# Recognition of a Zostera marina pentatricopeptide repeat protein by an antibody Fv

The starting design was an antibody Fv directed at a pentatricopeptide repeat-containing protein from Zostera marina, possibly a single domain of it. All structures and binding effects described here were computed, and none is an experimental finding.

Target: MPKDNVVSWNVIISGYVSNGVYFKAIDIFWRMRDSGVQPDIISFASILSACSQFTVLEQGREIHSYISNHKLESSEVIMGALLDMYAKCGAVEEARHVFYRLQVRDIVSWTSMIMAYRVQVCNLWSSRTNAREYLHYLGVSA

Starting Fv: VH: EVQLVQSGAEVKKPGESLKISCKASGYISRNDVIGWVRQMPGKGLEWMGIIFLYYSETRYSPSFQGQVTISADKSISTAYLQWSSLKASDTAMYYCARFSPESLSFQYWGQGTLVTVSS VL: DIQMTQSPSSLSASVGDRVTITCQASQDVYNYLNWYQQKPGKAPKLLIYDGSSLHTGVPSRFSGSGSGTDFTLTISSLQPEDIATYYCQQSYDQTAFTFGQGTKVEIK

Co-folded model of the target and the binder:
């Protein structure tokens, strides 16, 4: 019988995330859930790290919804991972909402928020937005 | 059994728009992925991007970012590849293929859609 | 992007010959290397994944070996139906999958 506990699954997921093999990490996470093994805090932190580094926002949103439905939003580890994921994906509004719900806003959480704004700016630039449109988005030249 | 059925060949003029399709059968996994691959006449294979069909979430090759749009309609298990303004250099065979996260490979391929862009 | 270089660009061999095609990556791709066969006028077909794993339904005369930067596809006894172009493809860099330029195999 394959391992029937979350620790064994987490070792595999974390291994793929550390090695940048995000397709496998994401696949293994959902296989764990489908096999009836419940994700824990480490599972969610690992998979949110994968979503963050692979910048797959919609998948990160589904993971956030799952976290909320299981009432795990009191975990500062999970909330920090959510903030990092939204920030790396340029989802500034979601990042800000998570940021102000943190119990402790340390240097890492402030750095994540700065990153969120920086990524949003880069995304607008790479979408072939000309300089004028970009400045209007930032509210610079009223 | 997984089948990928692509839309038929297209003959277009420069500047025209085009949207070609790839319909997957038996496909409902949130982790299943469709990729698009270009093959210019007499040339090799070039990966263009992928889409997670369930999420309609797209990842582009750096070489094709901003050049094409990949999208999906998950209600009919269909992925799309789309140009807003075709160029003669877009003349090529375009394949869709199912990417397997388990094997990290393109396991099943559509039959291809030939796009010809000429004045 | 990781450059994938195949050798040779083309070859001709007799039926029954052992055929070897090499693929070199510009950086370590570990075992995340696939081989595809494309027969004339047809879509590509997966042969080998993970460097050496044979895809379902692929004849056992095909084998893959190597890891890191140097990989080999071997056809132990070339058959007439093996006339095709063969491509390697790395899946290590998941932001930019890349294919080799292809190796065309013909019968003498």
């Amino acid at each position: 019988m394959p391992k029937d506990n979350v620790v064994s699954w987490n070792v595999i997921i974390s291994g793929y995330v550390s090695n940048g093999v995000y397709f496998k990490a994401i696949d293994i996470f959902w296989r764990m859930r489908d096999s009836g093994v419940q994700p824990d805090i480490i599972s969610f932190a690992s998979i949110l790290s994968a979503c963050s580094q692979f910048t797959v926002l919609e998948q990160g949103r589904e993971i956030h919804s799952y976290i909320s439905n299981h009432k795990l939003e009191s975990s500062e580890v999970i909330m920090g991972a959510l903030l990092d994921m939204y920030a790396k994906c340029g989802a500034v509004e979601e990042a800000r909402h998570v940021f102000y719900r943190l119990q402790v806003r340390d240097i890492v959480s402030w750095t994540s928020m700065i990153m969120a704004y920086r990524v949003q700016v880069c995304n607008l630039w790479s979408s072939r937005t000309n300089a004028r449109e970009y400045l209007h988005y930032l509210g610079v030249s009223a | 059994e997984v089948q990928l059925v692509q839309s038929g060949a297209e003959v277009k003029k420069p500047g025209e728009s085009l949207k070609i399709s790839c319909k997957a059968s038996g496909y409902i996994s949130r982790n299943d992925v469709i990729g698009w691959v270009r093959q210019m006449p007499g040339k090799g294979l070039e990966w263009m991007g992928i889409i997670f069909l369930y999420y309609s979430e797209t990842r582009y090759s750096p070489s094709f970012q901003g050049q094409v749009t990949i999208s999906a309609d998950k209600s009919i298990s269909t992925a799309y590849l789309q140009w807003s303004s075709l160029k003669a250099s877009d003349t090529a065979m375009y394949y869709c293929a199912r990417f397997s996260p388990e094997s990290l490979s393109f396991q099943y391929w559509g039959q291809g859609t030939l796009v010809t862009v000429s004045s | 992007d990781i450059q994938m270089t195949q050798s040779p660009s083309s070859l001709s061999a007799s039926v029954g010959d052992r055929v070897t095609i090499t693929c070199q990556a510009s950086q370590d791709v570990y075992n995340y290397l696939n081989w595809y066969q494309q027969k004339p006028g047809k879509a590509p077909k997966l042969l080998i994944y993970d460097g050496s794993s044979l895809h379902t339904g692929v004849p056992s005369r095909f084998s893959g070996s190597g890891s890191g930067t140097d990989f080999t596809l071997t056809i132990s006894s070339l058959q007439p139906e093996d006339i095709a172009t063969y491509y390697c493809q790395q899946s290590y860099d998941q932001t930019a999958f890349t294919f080799g330029q292809g190796t065309k195999v013909e019968i003498k």

Residues are numbered sequentially along each chain. HC and LC mark the antibody's heavy and light chains, and residues without a prefix belong to the target.

The Fv sat on a largely helical surface, surrounding Phe23 with HC Val33, Ile50, Phe52, Phe99, Pro101 and Leu104 and with LC Gln94 and Phe97. CDR-H2 ran along the stretch from Phe54 to Glu62, while CDR-H1 met Asp27, Trp30 and Glu62. Each mutant was built on, and compared with, the best design so far, called the incumbent.

## 1. LC T95Y

Carrying LC T95Y, the Fv was predicted to bind worse than the incumbent. LC Thr95, in CDR-L3, had made no lasting contact, whereas the tyrosine packed on Phe54 and hydrogen-bonded to its backbone. These added contacts did not explain the loss, and threonine stayed.

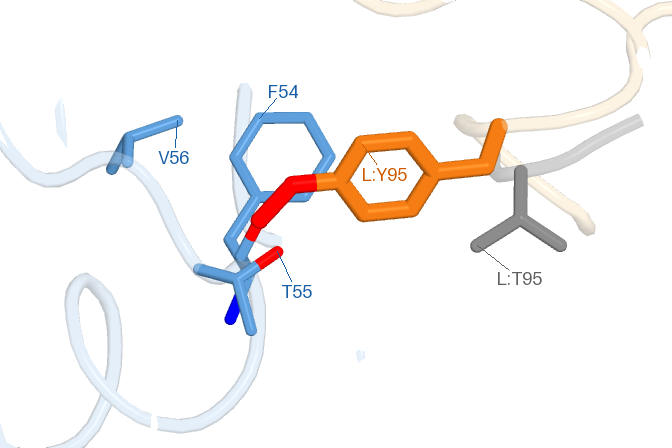
LC T95Y beside Phe54, Thr55 and Val56, with the old side chain gray, the new one orange and the target's residues blue. These views use one predicted model apiece and draw its polar contacts as dashes; the discussion ignores those that don't recur across predictions.

## 2. HC R30Y/N31H/Y55P/L104H

In the HC R30Y/N31H/Y55P/L104H mutant, modelled binding was far weaker, and no reliable pose emerged. HC Arg30 had formed a salt bridge with Glu62, HC Asn31 and Tyr55 had hydrogen-bonded to Asp27 and Glu62 respectively, and HC Leu104 had leaned on Phe23 and Lys24. Tyrosine cannot replace a salt bridge and proline constrains a loop, but no single mutation could be blamed.

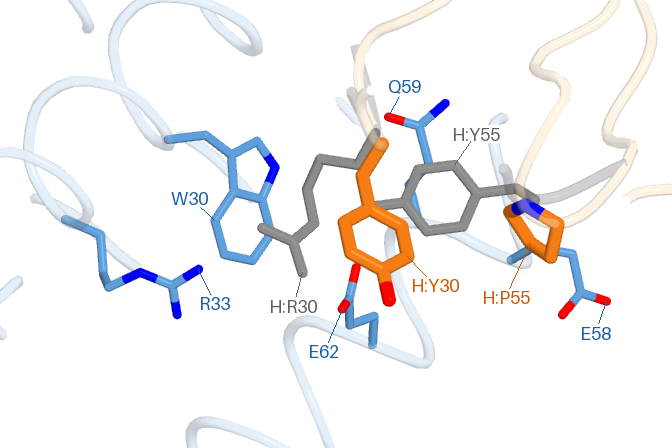
HC R30Y and Y55P, laid onto the incumbent's pose, near Trp30, Arg33 and Glu62.

## 3. HC I50V/Y55R/E57D/F99S

The HC I50V/Y55R/E57D/F99S mutant was expected to bind much less tightly, and it could not be placed with confidence. HC Ile50 and Phe99 had both touched Phe23, so smaller side chains may have left its ring poorly enclosed. The simultaneous changes to CDR-H2, facing Glu58 and Gln59, left the cause open.

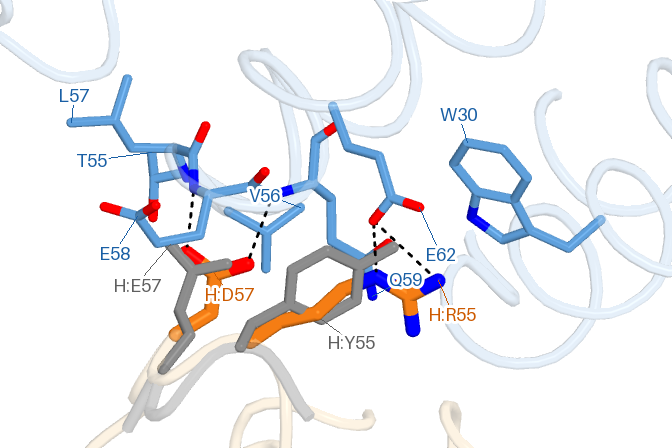
HC E57D and Y55R with Trp30 and the stretch from Thr55 to Gln59.

## 4. HC R59A

Predicted affinity after HC R59A fell sharply. HC Arg59, in CDR-H2, had packed on Phe54 and hydrogen-bonded to the Phe54 backbone and to Thr55. Alanine kept none of this, and new packing of LC Thr95 on Phe54 did not compensate. The target loop appeared to need a long side chain with a polar tip.

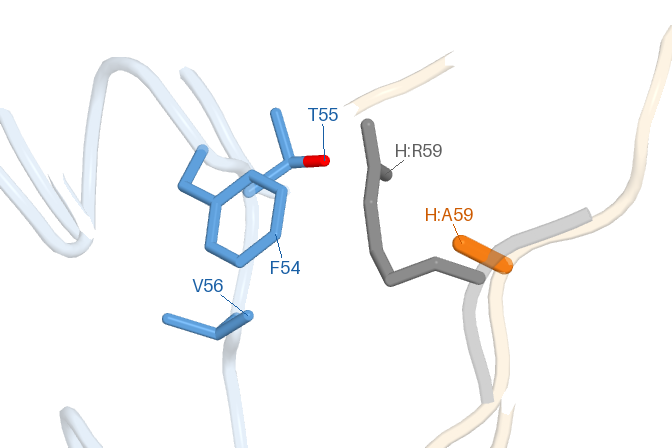
HC R59A opposite Phe54, Thr55 and Val56.

## 5. HC I50S/Y55H/F99Y/P101V

For HC I50S/Y55H/F99Y/P101V, the prediction pointed to a large loss in affinity, with no dependable pose. HC Ile50, Phe99 and Pro101 had all lain against Phe23, and HC Tyr55 against Glu58, Gln59 and Glu62. Bringing hydroxyl groups into the nonpolar lining around Phe23 may have been costly, although the mutations were not separated.

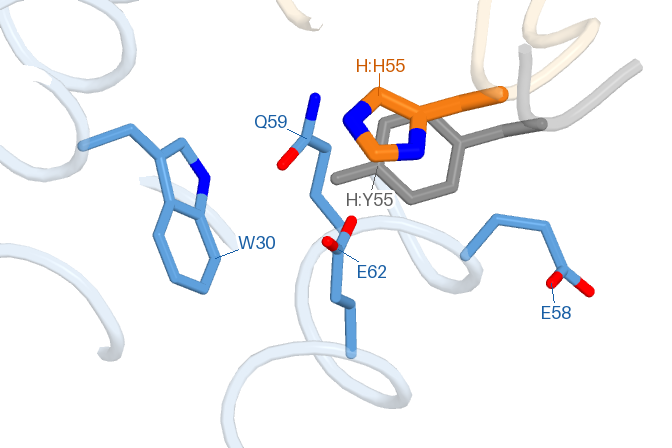
HC Y55H among Trp30, Glu58, Gln59 and Glu62.

## 6. HC E57W

After HC E57W, the Fv was predicted to bind far more loosely, and its placement became uncertain. HC Glu57 had hydrogen-bonded to the backbone of Leu57, Glu58 and Gln59, where a target helix begins. The exposed backbone NH groups of a helix's first turn suit a carboxylate, and a bulky indole presumably could not satisfy them.

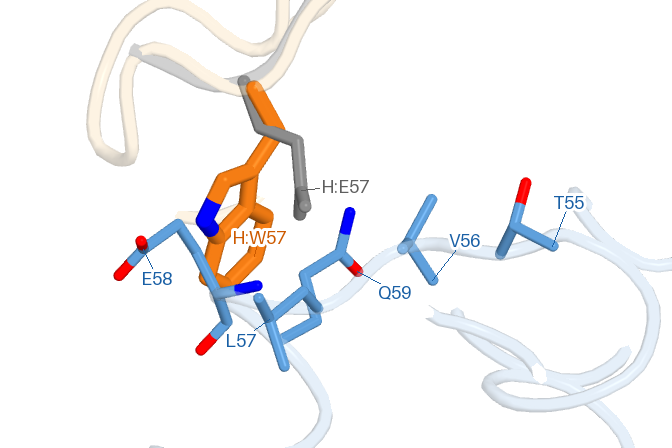
HC E57W, superposed on the incumbent's pose, beside Leu57, Glu58 and Gln59.

## 7. HC F52W/Y54D/Y55I/L104S

Carrying HC F52W/Y54D/Y55I/L104S, the Fv bound far worse in the model and found no convincing pose. HC Phe52 had fitted among Phe23, Phe54 and Gln59, where tryptophan might be crowded. HC Tyr54 had only grazed Glu62, which an aspartate could repel. The packing of HC Tyr55 and Leu104 was also at stake, so the cause remained unresolved.

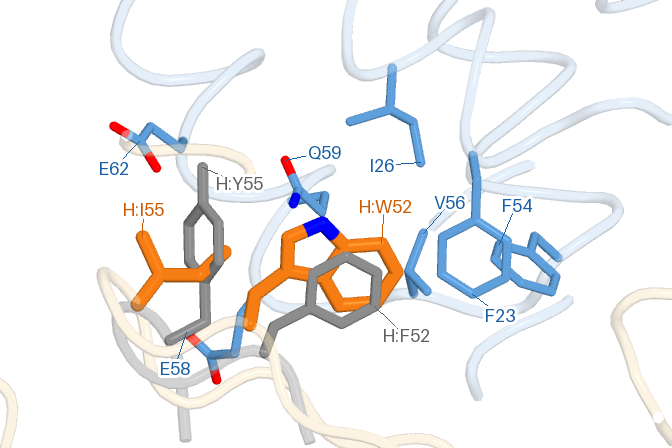
HC F52W and Y55I with Phe23, Phe54, Gln59 and Glu62.

## 8. LC Q94N

In the LC Q94N mutant, computed binding was much weaker, and the pose was unreliable. LC Gln94, in CDR-L3, had packed on Val21, Phe23 and Phe54 while hydrogen-bonding to the backbone of Tyr22 and Phe23. Asparagine offers the same amide on a shorter stem, suggesting that reach mattered.

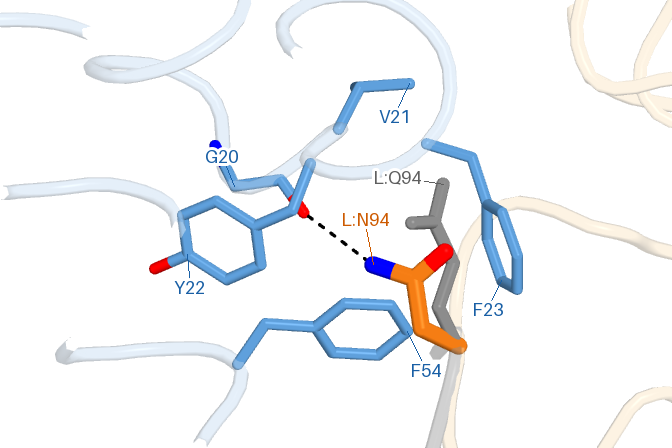
LC Q94N near Val21, Tyr22, Phe23 and Phe54.

## 9. LC Q94E

The LC Q94E mutant was expected to hold the target much less tightly. Glutamate kept the glutamine's packing and backbone hydrogen bonds, so the contacts did not account for the result. One plausible cost was burying a charge among nonpolar side chains. Together with the asparagine mutant, this suggested a need for both length and neutrality.

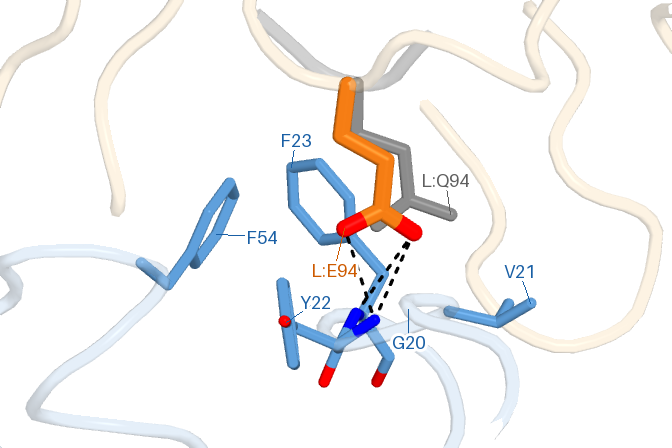
LC Q94E with Val21, Tyr22, Phe23 and Phe54.

## 10. HC R59Y

Computed affinity after HC R59Y was greatly reduced, and no trustworthy pose was found. Tyrosine supplied bulk that alanine had lacked, but probably could not reproduce the flexible arginine's hydrogen bonds to Phe54 and Thr55. Size alone seemed insufficient.

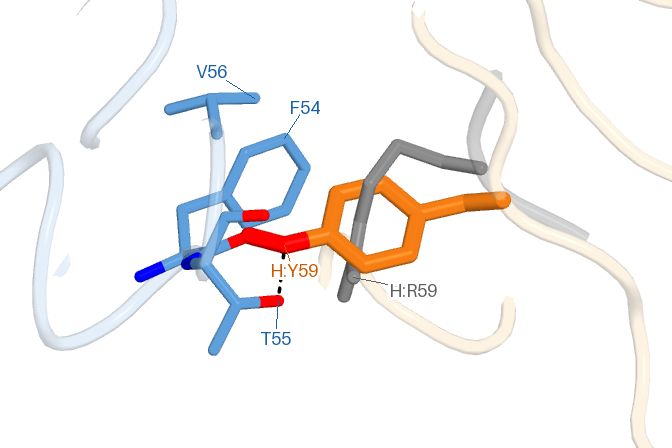
HC R59Y facing Phe54, Thr55 and Val56.

## 11. HC E57D

For HC E57D, the prediction indicated a gain in affinity. Aspartate retained the hydrogen bonds to the backbone of Leu57, Glu58 and Gln59 and added another to Gln59. Packing on Leu57 lapsed, as did that of HC Leu104 on Phe23, but HC Phe52 now reached Val56. The shorter carboxylate may have capped the helix more snugly. This mutation, earlier part of a poorly performing combination, was carried forward.

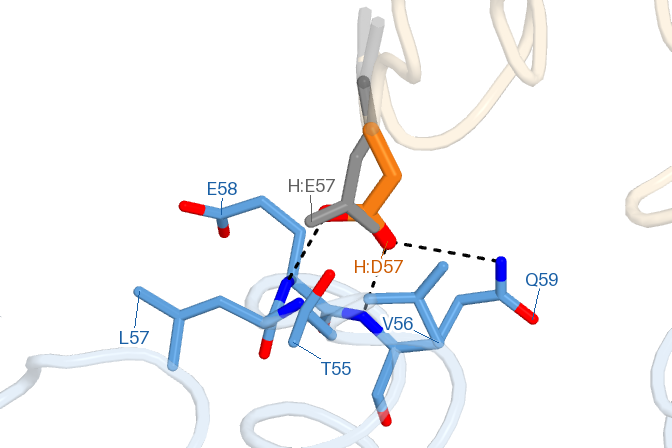
HC E57D beside Val56, Leu57, Glu58 and Gln59.

## 12. HC P101F

After HC P101F, the Fv was predicted to bind more loosely than the new incumbent. Phenylalanine touched Phe23 and Asp27 as the CDR-H3 proline had, while HC Phe52 lost contact with Val56. The larger ring thus found no new partner and may have nudged the fit. Proline was retained.

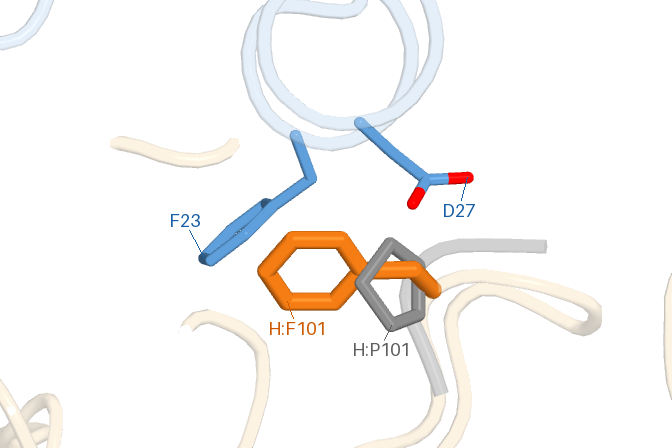
HC P101F against Phe23 and Asp27.

## 13. HC Y55F

Carrying HC Y55F, the Fv was predicted to bind better. The ring still packed on Trp30, Glu58, Gln59 and Glu62, but the hydrogen bond to Glu62 went with the hydroxyl. HC Asn31 gained packing on Asp27, and HC Asp57 lost its extra bond to Gln59. The ring's packing apparently mattered more than the hydroxyl, whose bond may not have repaid the cost of shedding water. The mutation joined HC E57D in the incumbent.

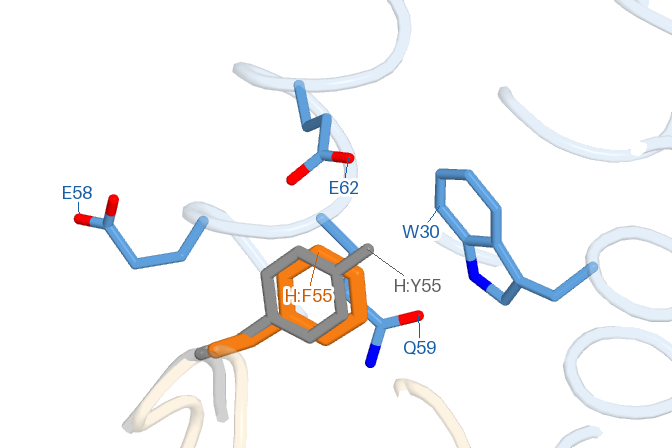
HC Y55F with Trp30, Glu58, Gln59 and Glu62.

## 14. HC F52Y/D57E/E102I and LC Y32F

In the mutant combining HC F52Y/D57E/E102I with LC Y32F, modelled binding was weaker. HC Tyr52 kept Phe23 but lost the phenylalanine's contacts with Ile26, Phe54, Val56 and Gln59, and HC Val33 came away from Phe23. HC Ile102 kept a backbone hydrogen bond to Lys24 and added packing on Asp27, while LC Phe32 only brushed the target. New contacts from HC Leu104 to Phe23 and LC Gln94 to Gly20 did not rescue the mutant. Restoring HC Glu57 undid an earlier gain and may have contributed, though its contacts matched the aspartate's. The incumbent stood.

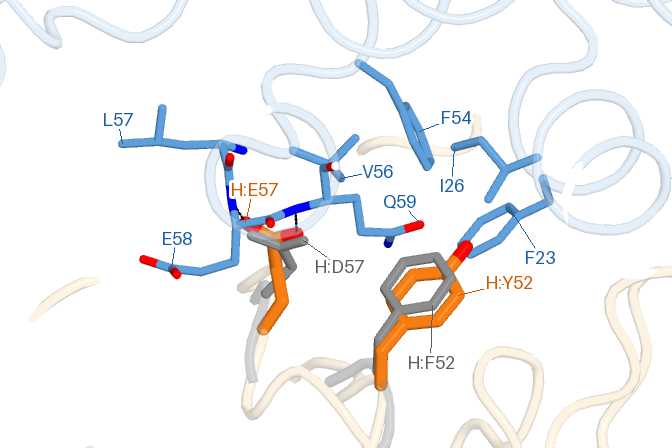
HC D57E and F52Y with Phe23, Ile26, Phe54, Val56 and Gln59.

## 15. HC N31T/V33L/F52Y and LC T95Y

The mutant combining HC N31T/V33L/F52Y with LC T95Y was expected to bind more tightly. HC Thr31 preserved the hydrogen bond to Asp27 and added packing on Trp30, and HC Leu33 stayed on Phe23. HC Tyr52 touched Phe23 and Ile26 but gave up Phe54, Val56 and Gln59. LC Tyr95 packed on Tyr22 and Phe54 and hydrogen-bonded to the Gln53 backbone, while LC Tyr32 settled on Val21.

LC T95Y had been unfavorable alone in the starting design, and here it may have covered the part of Phe54 that HC Tyr52 vacated. No individual mutation could be credited, and all were kept.

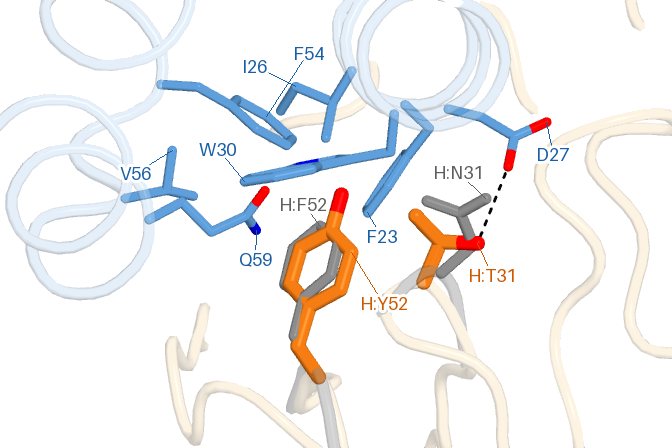
HC F52Y and N31T near Phe23, Ile26, Asp27 and Trp30.

## What the target favored

The best design carried HC N31T/V33L/F52Y/Y55F/E57D and LC T95Y. It had a confidently modelled interface and was predicted to bind far better than the starting Fv.

Final Fv: VH: EVQLVQSGAEVKKPGESLKISCKASGYISRTDLIGWVRQMPGKGLEWMGIIYLYFSDTRYSPSFQGQVTISADKSISTAYLQWSSLKASDTAMYYCARFSPESLSFQYWGQGTLVTVSS VL: DIQMTQSPSSLSASVGDRVTITCQASQDVYNYLNWYQQKPGKAPKLLIYDGSSLHTGVPSRFSGSGSGTDFTLTISSLQPEDIATYYCQQSYDQYAFTFGQGTKVEIK

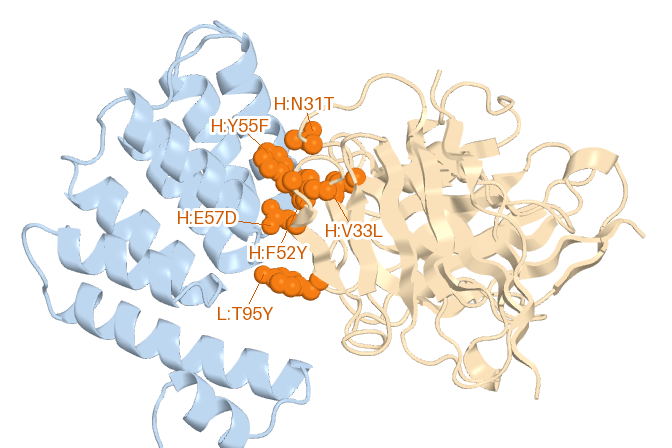
The final complex, with the target pale blue, the Fv pale orange and side chains that differ from the start as orange spheres.

The predictions favored a largely nonpolar enclosure for Phe23, supplied by HC Leu33, Ile50, Tyr52, Phe99 and Pro101 and LC Phe97. Around it, they favored a short carboxylate at HC 57 for the helix starting at Leu57, arginine at HC 59 for Phe54 and Thr55, and neutral glutamine at LC 94 for the Tyr22 and Phe23 backbone. At HC 55, phenylalanine was preferred to tyrosine. HC Thr31, Leu33 and Tyr52 and LC Tyr95 were supported only as a set.

The predictions argued against tryptophan at HC 57, phenylalanine at HC 101, replacing HC Arg59, and shortening or charging LC Gln94. Combinations that put smaller or more polar side chains around Phe23 also fared poorly, though always alongside other changes.